Q: The target is a Mut7-C RNAse domain-containing protein from unclassified Candidatus Bathyarchaeota.

Target sequence: MKFVADGMLGRLARWMRLLGEDVLYLKDTEDEELIEAALEEKRALLTSDVALYRRAKAQNVNAYAVEGKTESDRLAEIARIFRIPLEADPNRSRCAICNGSTVATQKRRIEGKVPGKVFARNMDFWMCSSCGKIYWKGGHWLNIDLVLQDVKRILKEDKGIKRVTRS

Starting minibinder: NLLEALKRKYRGLSEETIEELLRLIQFAYEDLTEEEISSFREDEALAIFEDAGYEDEEEALEIYREIIREFFAAAQ

Structure prediction before any mutation:
Amino acid sequence: MKFVADGMLGRLARWMRLLGEDVLYLKDTEDEELIEAALEEKRALLTSDVALYRRAKAQNVNAYAVEGKTESDRLAEIARIFRIPLEADPNRSRCAICNGSTVATQKRRIEGKVPGKVFARNMDFWMCSSCGKIYWKGGHWLNIDLVLQDVKRILKEDKGIKRVTRS
Amino acid sequence: NLLEALKRKYRGLSEETIEELLRLIQFAYEDLTEEEISSFREDEALAIFEDAGYEDEEEALEIYREIIREFFAAAQ
């Protein structure tokens, strides 16, 4: 499933991209443009704005009103509703910045494009095919693991979050 | 300690935003020097500030560089 997130959900969009989800996010985009993108590209619209949610539903957009207040609460909510795996895999991830596909890239192609210590210490690299941002499993990857552990803990608690079940 | 000092200095930033910036720096600290964190993590820092409602990229980067300096000063 593809998503479009309103301008107040940038942190959520970036986390969902890291988990492998295709999330369109454009800051300062008008409501009607977001709805149009959702219809044209068959995207679920994520918003914390009840008015936008209602307008989207009235136009038959697959819309979801995000209720979580913190980054981890929102990610847990969305992962539950949309059955998003809570696994950070760089072979599956999308660029957090631009939503492009990340592709495993030969180390020799990375030489000179990252700091020398990063190059020397890492054997595996991924590059965004759209914007060229380079990723590797460094200290940032440990932070991702810690956040995902927190999200998993939240999901084990009874939260009253509505669960969508496909039949 | 550092979080509390930054919260007082940058009252226009939420605690969550400051924590996100500190995590960006802290987890890059193992792999990157102070200067490298400033340059190679710039796009990620700007995304964090954009979410926090900052529209002036020059101001945001100035705050980011100051937070980096504060982090490295506290780490000594």

A: Every structure and outcome here comes from computation rather than experiment.

Q: What does Glu16His/Glu20Gln/Glu36Tyr/Glu44Leu do to the binder?

A: The modelled interface deteriorates sharply, and no reliable pose emerges. Originally, binder Glu20 forms salt bridges with target Arg11 and Arg14, and Glu44 with target Lys133. Removing acids that face basic residues plausibly hurts, though the four swaps cannot be separated.

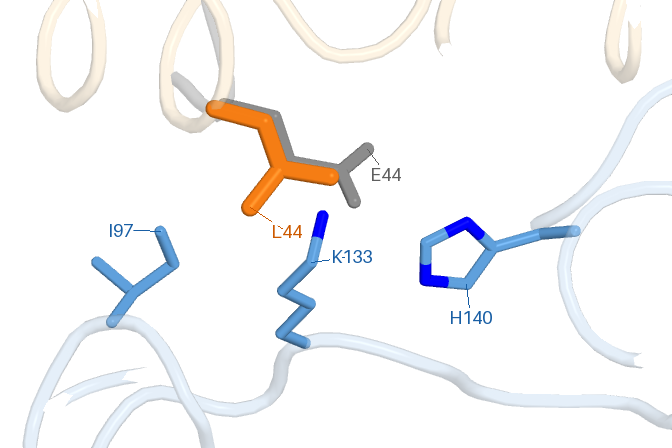
Glu44Leu is overlaid on the earlier pose near target Ile97, Lys133 and His140, with the old side chain gray, the new one orange and target residues blue. Dashes in these pictures mark polar contacts in a single prediction; the text follows the consensus of the predictions, so the two can differ.

Q: And Leu32Met?

A: The modelled interface improves. Leucine in this binder loop rests against target Pro115, while methionine also reaches Val118 and Trp136. Its longer, flexible side chain probably fits that hydrophobic patch better. This variant becomes the template.

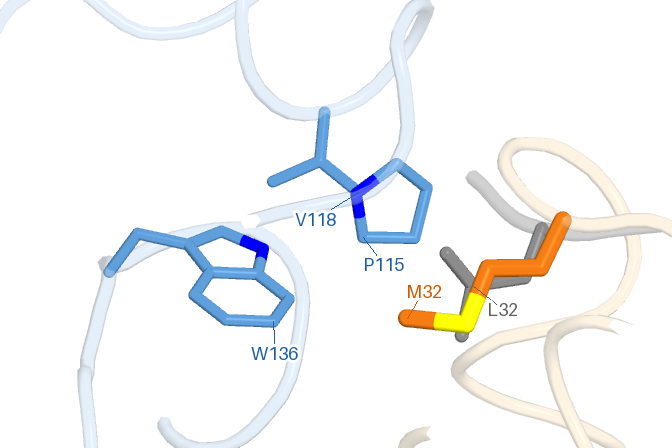
Leu32Met is shown with target Pro115, Val118 and Trp136.

Q: What about Phe27Gly/Asp31Glu/Phe40Thr/Ala47Ile?

A: Here the modelled interface deteriorates. Binder Gly27 gives up packing against target Leu142, Asn143 and Leu146, and Thr40 largely loses phenylalanine's contacts with target Val114, Pro115 and Trp136. New contacts from binder Glu31 and Ile47 apparently fail to compensate.

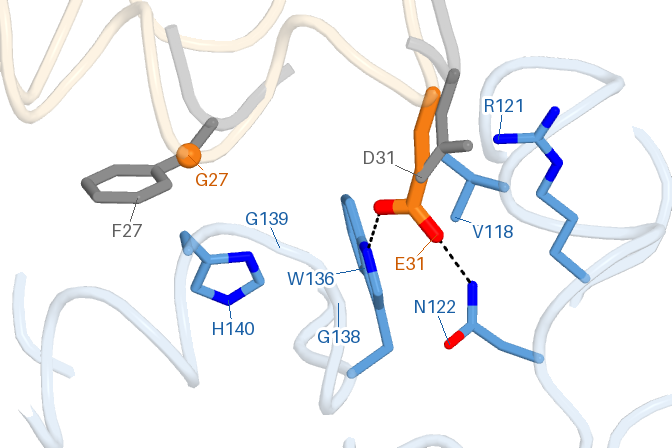
Asp31Glu and Phe27Gly appear with target Val118, Asn122, Trp136 and His140.

Q: How does Phe40Leu fare?

A: It makes the modelled interface deteriorate greatly. Leucine, in the binder's third helix, keeps target Pro115 but loses Val114 and Trp136, suggesting that the broad ring covers this patch better.

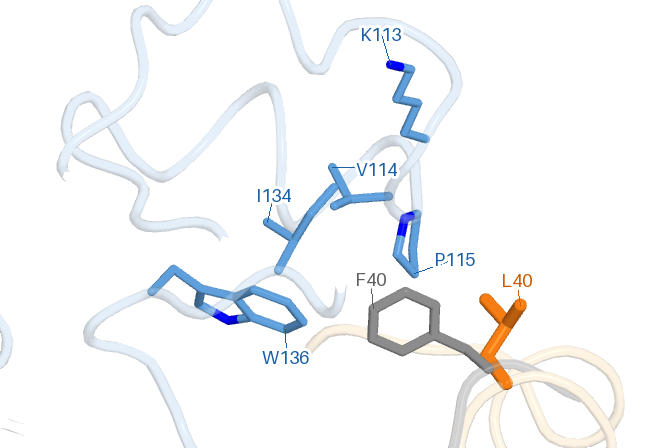
Phe40Leu is drawn beside target Val114, Pro115 and Trp136.

Q: What happens with Asp31Glu/Glu50Asp?

A: The modelled interface improves, making this the template. Binder residue 31 trades a salt bridge with target Arg121 for packing against Val118 and Gly138 and a hydrogen bond to Trp136. Binder Asp50 keeps the same contacts with target Lys27. Glutamate's extra reach at 31 may explain the gain, but neither swap is isolated.

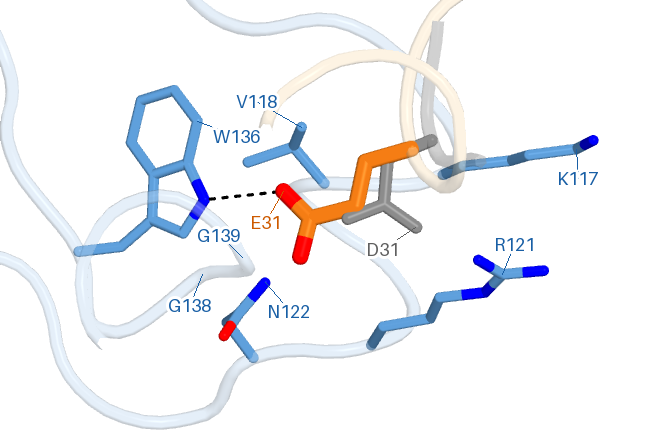
Asp31Glu is shown among target Val118, Arg121, Trp136 and Gly138.

Q: And Phe27Leu/Glu31Leu/Glu44Asp/Asp50Ser?

A: The modelled interface deteriorates severely, leaving the binder's placement uncertain. Leu31 cannot offer a side-chain hydrogen bond to target Trp136, and the shorter Asp44 might miss target Lys133, but these explanations are guesses.

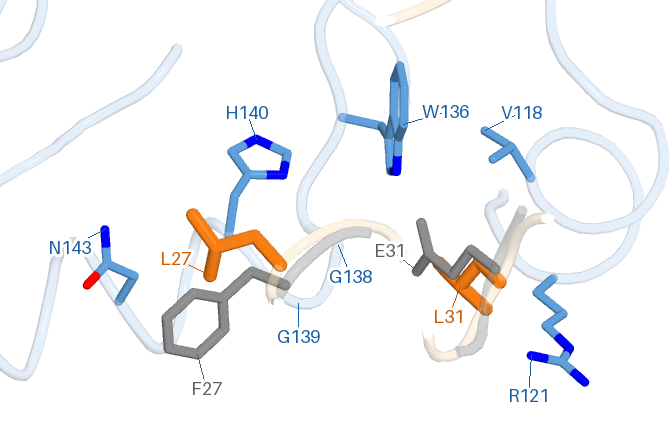
Glu31Leu and Phe27Leu are overlaid on the earlier pose near target Val118, Trp136 and Asn143.

Q: What comes of Glu16Asp/Arg41Tyr?

A: The modelled interface deteriorates. Binder Asp16, in the second helix, loses glutamate's packing against target Arg11. Tyr41 only grazes target Trp136 and His140, adding little over arginine, and binder Glu31 loses its hydrogen bond to Trp136.

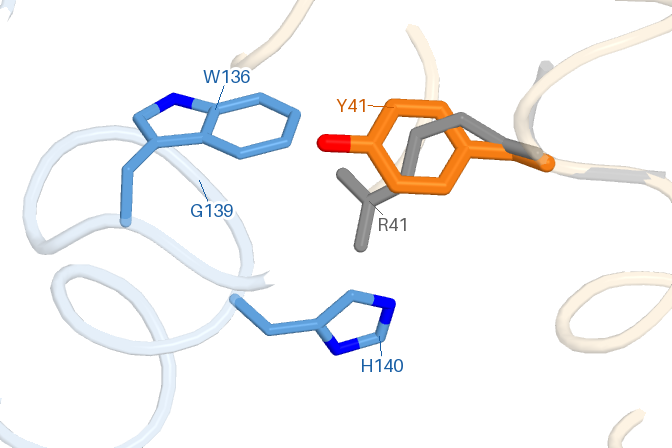
Arg41Tyr appears with target Trp136, Gly139 and His140.

Q: How about Thr17Asp/Phe27Tyr/Phe40Ile/Glu44Met?

A: This variant's modelled interface deteriorates markedly. Binder Asp17 turns a hydrogen bond with target Arg11 into a salt bridge, and Tyr27 shifts from target Leu142 toward His140. However, Ile40 retains only target Pro115, and Met44 cannot pair with the charge of target Lys133. Those losses may outweigh the gains.

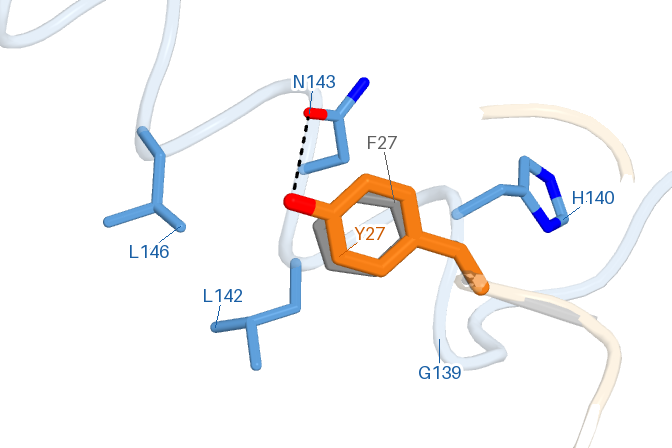
Phe27Tyr is drawn with target Gly139, His140, Leu142 and Asn143.

Q: And Phe27Tyr/Glu31Arg/Arg41Glu/Asp51Glu?

A: The modelled interface deteriorates steeply, with no dependable pose. Arg31 would put positive charge near target Arg121, and lengthening binder Asp51 might disturb its fit against target Gly10, Arg11 and Arg14. Neither cause is established.

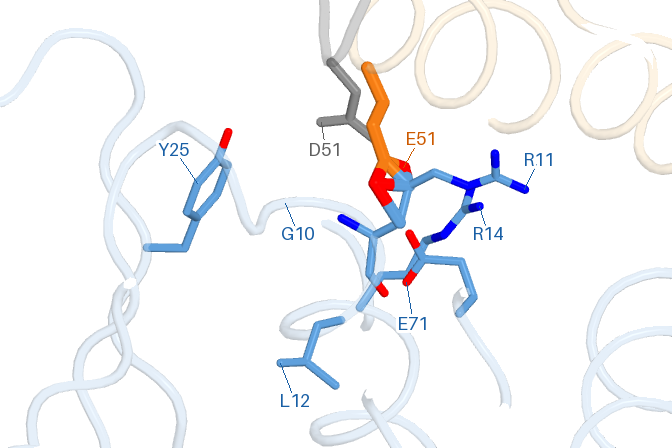
Asp51Glu is shown near target Gly10, Arg11 and Arg14.

Q: What does Glu30Val/Glu31Arg/Phe40Gln/Ala47Val give?

A: A large deterioration of the modelled interface, and an uncertain pose. The binder loop loses two acids near target Arg121, while Gln40 replaces the ring lying against target Pro115 and Trp136. Either could contribute.

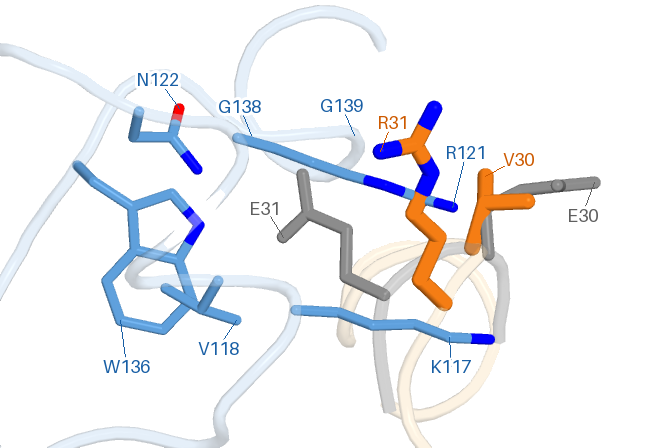
Glu31Arg and Glu30Val are overlaid on the earlier pose near target Val118, Arg121 and Trp136.

Q: What about Phe27Gly/Phe40Val?

A: The modelled interface is essentially unchanged, and the template stays. Binder Val40 touches only target Pro115, but Gly27 replaces side-chain packing with a backbone hydrogen bond to target His140. Binder Glu16 and Arg23 also gain polar contacts. A closer second helix may offset the loss at 40, so that ring is not always required.

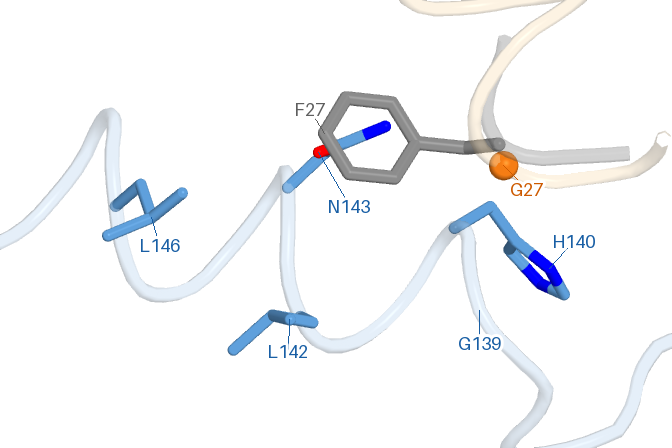
Phe27Gly appears beside target Gly139, His140, Leu142 and Asn143.

Q: And Glu44Tyr?

A: The modelled interface deteriorates substantially. Tyrosine packs against target Ile97 and Lys133 but forfeits the salt bridge to that lysine. Added bulk seems a poor substitute for a well-placed charge.

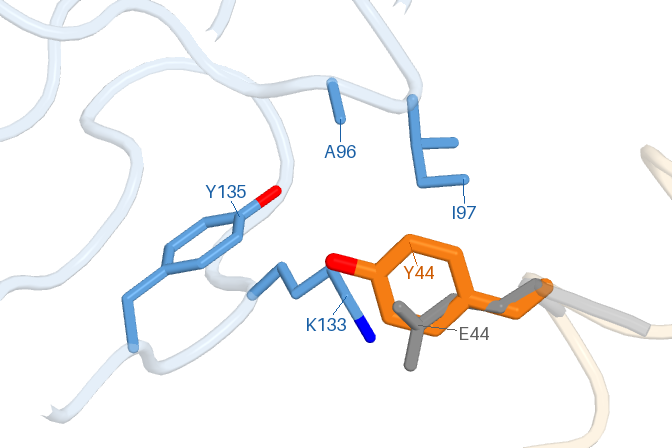
Glu44Tyr is shown with target Ala96, Ile97, Lys133 and Tyr135.

Q: What does Glu16Asp do alone?

A: It leaves the modelled interface about the same, although the shorter acid only brushes target Arg11. That points to Arg41Tyr, alone or through the pairing, as the earlier cost in Glu16Asp/Arg41Tyr.

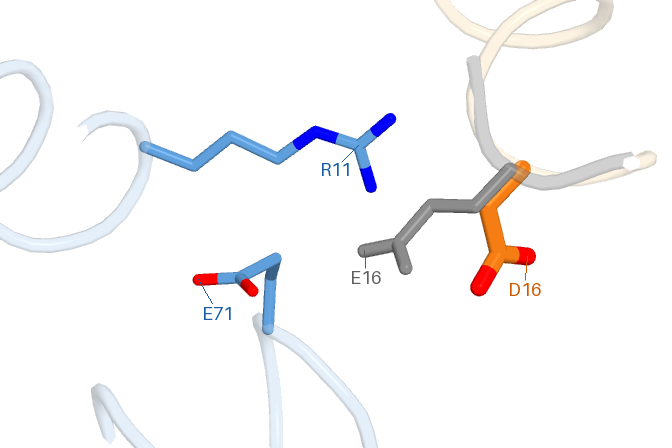
Glu16Asp is drawn with target Arg11 and Glu71.

Q: And Phe27Gly alone?

A: The modelled interface holds steady. Packing against target Gly139, Leu142 and Asn143 gives way to a backbone hydrogen bond with His140. Binder Glu16, Arg23 and Glu31 gain polar contacts with target Arg11, Asn143 and Asn122, respectively, which probably balances the loss. The template keeps Phe27.

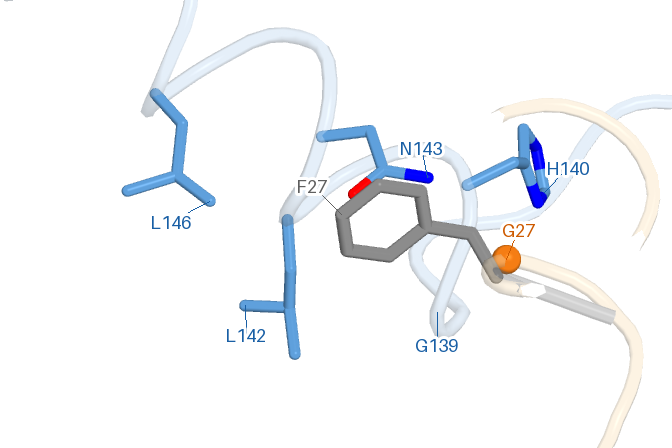
Phe27Gly is shown facing target Gly139, His140, Leu142 and Asn143.

Q: What happens with Glu16Asp/Phe27Gly/Arg41Tyr/Ala47Ile?

A: The modelled interface improves, and all four swaps enter the template. Binder Asp16 forms a salt bridge with target Arg11, touches Thr70 and hydrogen-bonds to the backbone of Glu71, despite their like charges. Binder Tyr41 now rests against target His140, and Ile47 contacts target Gly10 and Arg11, where alanine met Arg14.

Gly27 makes little contact itself but may let the helix settle closer, since binder Glu20 reaches target Trp15 and Arg23 reaches target Val147. Each swap has appeared in a neutral or poorer variant, so the credit belongs to the combination.

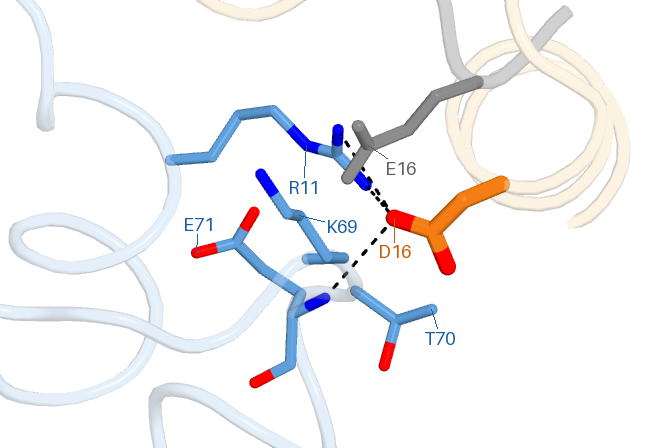
Glu16Asp appears among target Arg11, Lys69, Thr70 and Glu71.

Q: How does Glu31Leu/Glu36Leu turn out?

A: The modelled interface deteriorates drastically, and the pose becomes unreliable. In the template, binder Glu31 hydrogen-bonds to target Asn122 and Trp136, and Glu36 lies against target Pro115. Leucine's side chain cannot make those bonds, a plausible but unisolated cause.

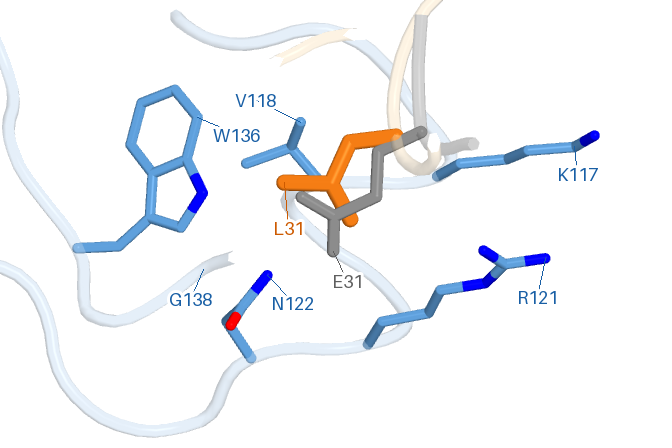
Glu31Leu is overlaid on the earlier pose near target Val118, Asn122 and Trp136.

Q: And Gly27Leu?

A: With this swap the modelled interface deteriorates. Leucine packs against target Leu142 and Asn143, but binder Glu20 loses target Trp15, and Arg23 loses target Val147 and its backbone hydrogen bond to Asn143. In this template, a side chain here seems to hold the helix away.

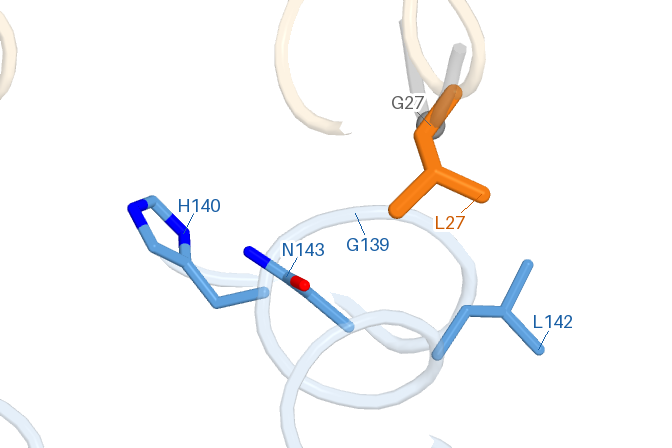
Gly27Leu is drawn with target Gly139, His140, Leu142 and Asn143.

Q: What about Glu31Asn/Glu36Ser/Asp50Glu/Asp51Glu?

A: The modelled interface deteriorates heavily, with no trustworthy pose. The template's Asp51 nestles against target Leu9, Gly10 and Arg11, hydrogen-bonding to the backbone of the latter two, while Asp50 pairs with target Lys27. Longer acids might fit poorly, though the swaps at 31 and 36 could equally be responsible.

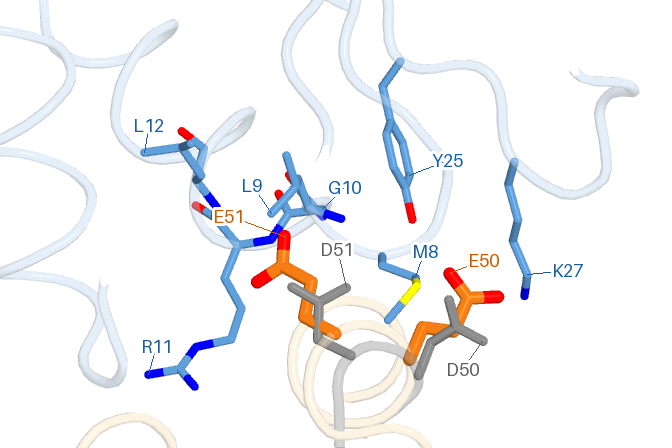
Asp51Glu and Asp50Glu are overlaid on the earlier pose near target Leu9, Gly10, Arg11 and Lys27.

Q: Which design comes out best?

A: The template carrying Glu16Asp/Phe27Gly/Asp31Glu/Leu32Met/Arg41Tyr/Ala47Ile/Glu50Asp. Its modelled interface is confidently predicted and greatly improved over the start.

Its sequence is: NLLEALKRKYRGLSEDTIEELLRLIQGAYEEMTEEEISSFYEDEALIIFDDAGYEDEEEALEIYREIIREFFAAAQ

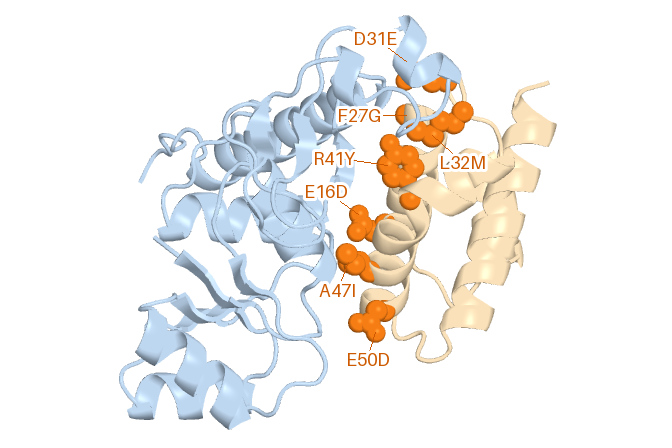
The final complex shows the target in pale blue and the binder in pale orange, with side chains that differ from the start as orange spheres.

Q: What does this target want from a binder?

A: The predictions favor acids facing its basic residues: binder Asp16 and Glu20 at target Arg11, Glu20 also at Arg14, Glu44 at Lys133 and Asp50 at Lys27. They also favor the short Asp51 against the backbone of target Gly10 and Arg11.

Around target Pro115, Val118 and Trp136, they favor a flexible hydrophobic Met32, an aromatic Phe40 and a hydrogen-bonding Glu31. Gly27, Tyr41 and Ile47 are favored in combination with Asp16, apparently giving a close fit along target Gly10, Arg11 and His140.

The clearest things to avoid are tyrosine at binder position 44, leucine at 40 and, once the helix sits close, leucine at 27. Replacing Glu31 or lengthening Asp51 also accompanies large predicted losses, though only ever alongside other swaps.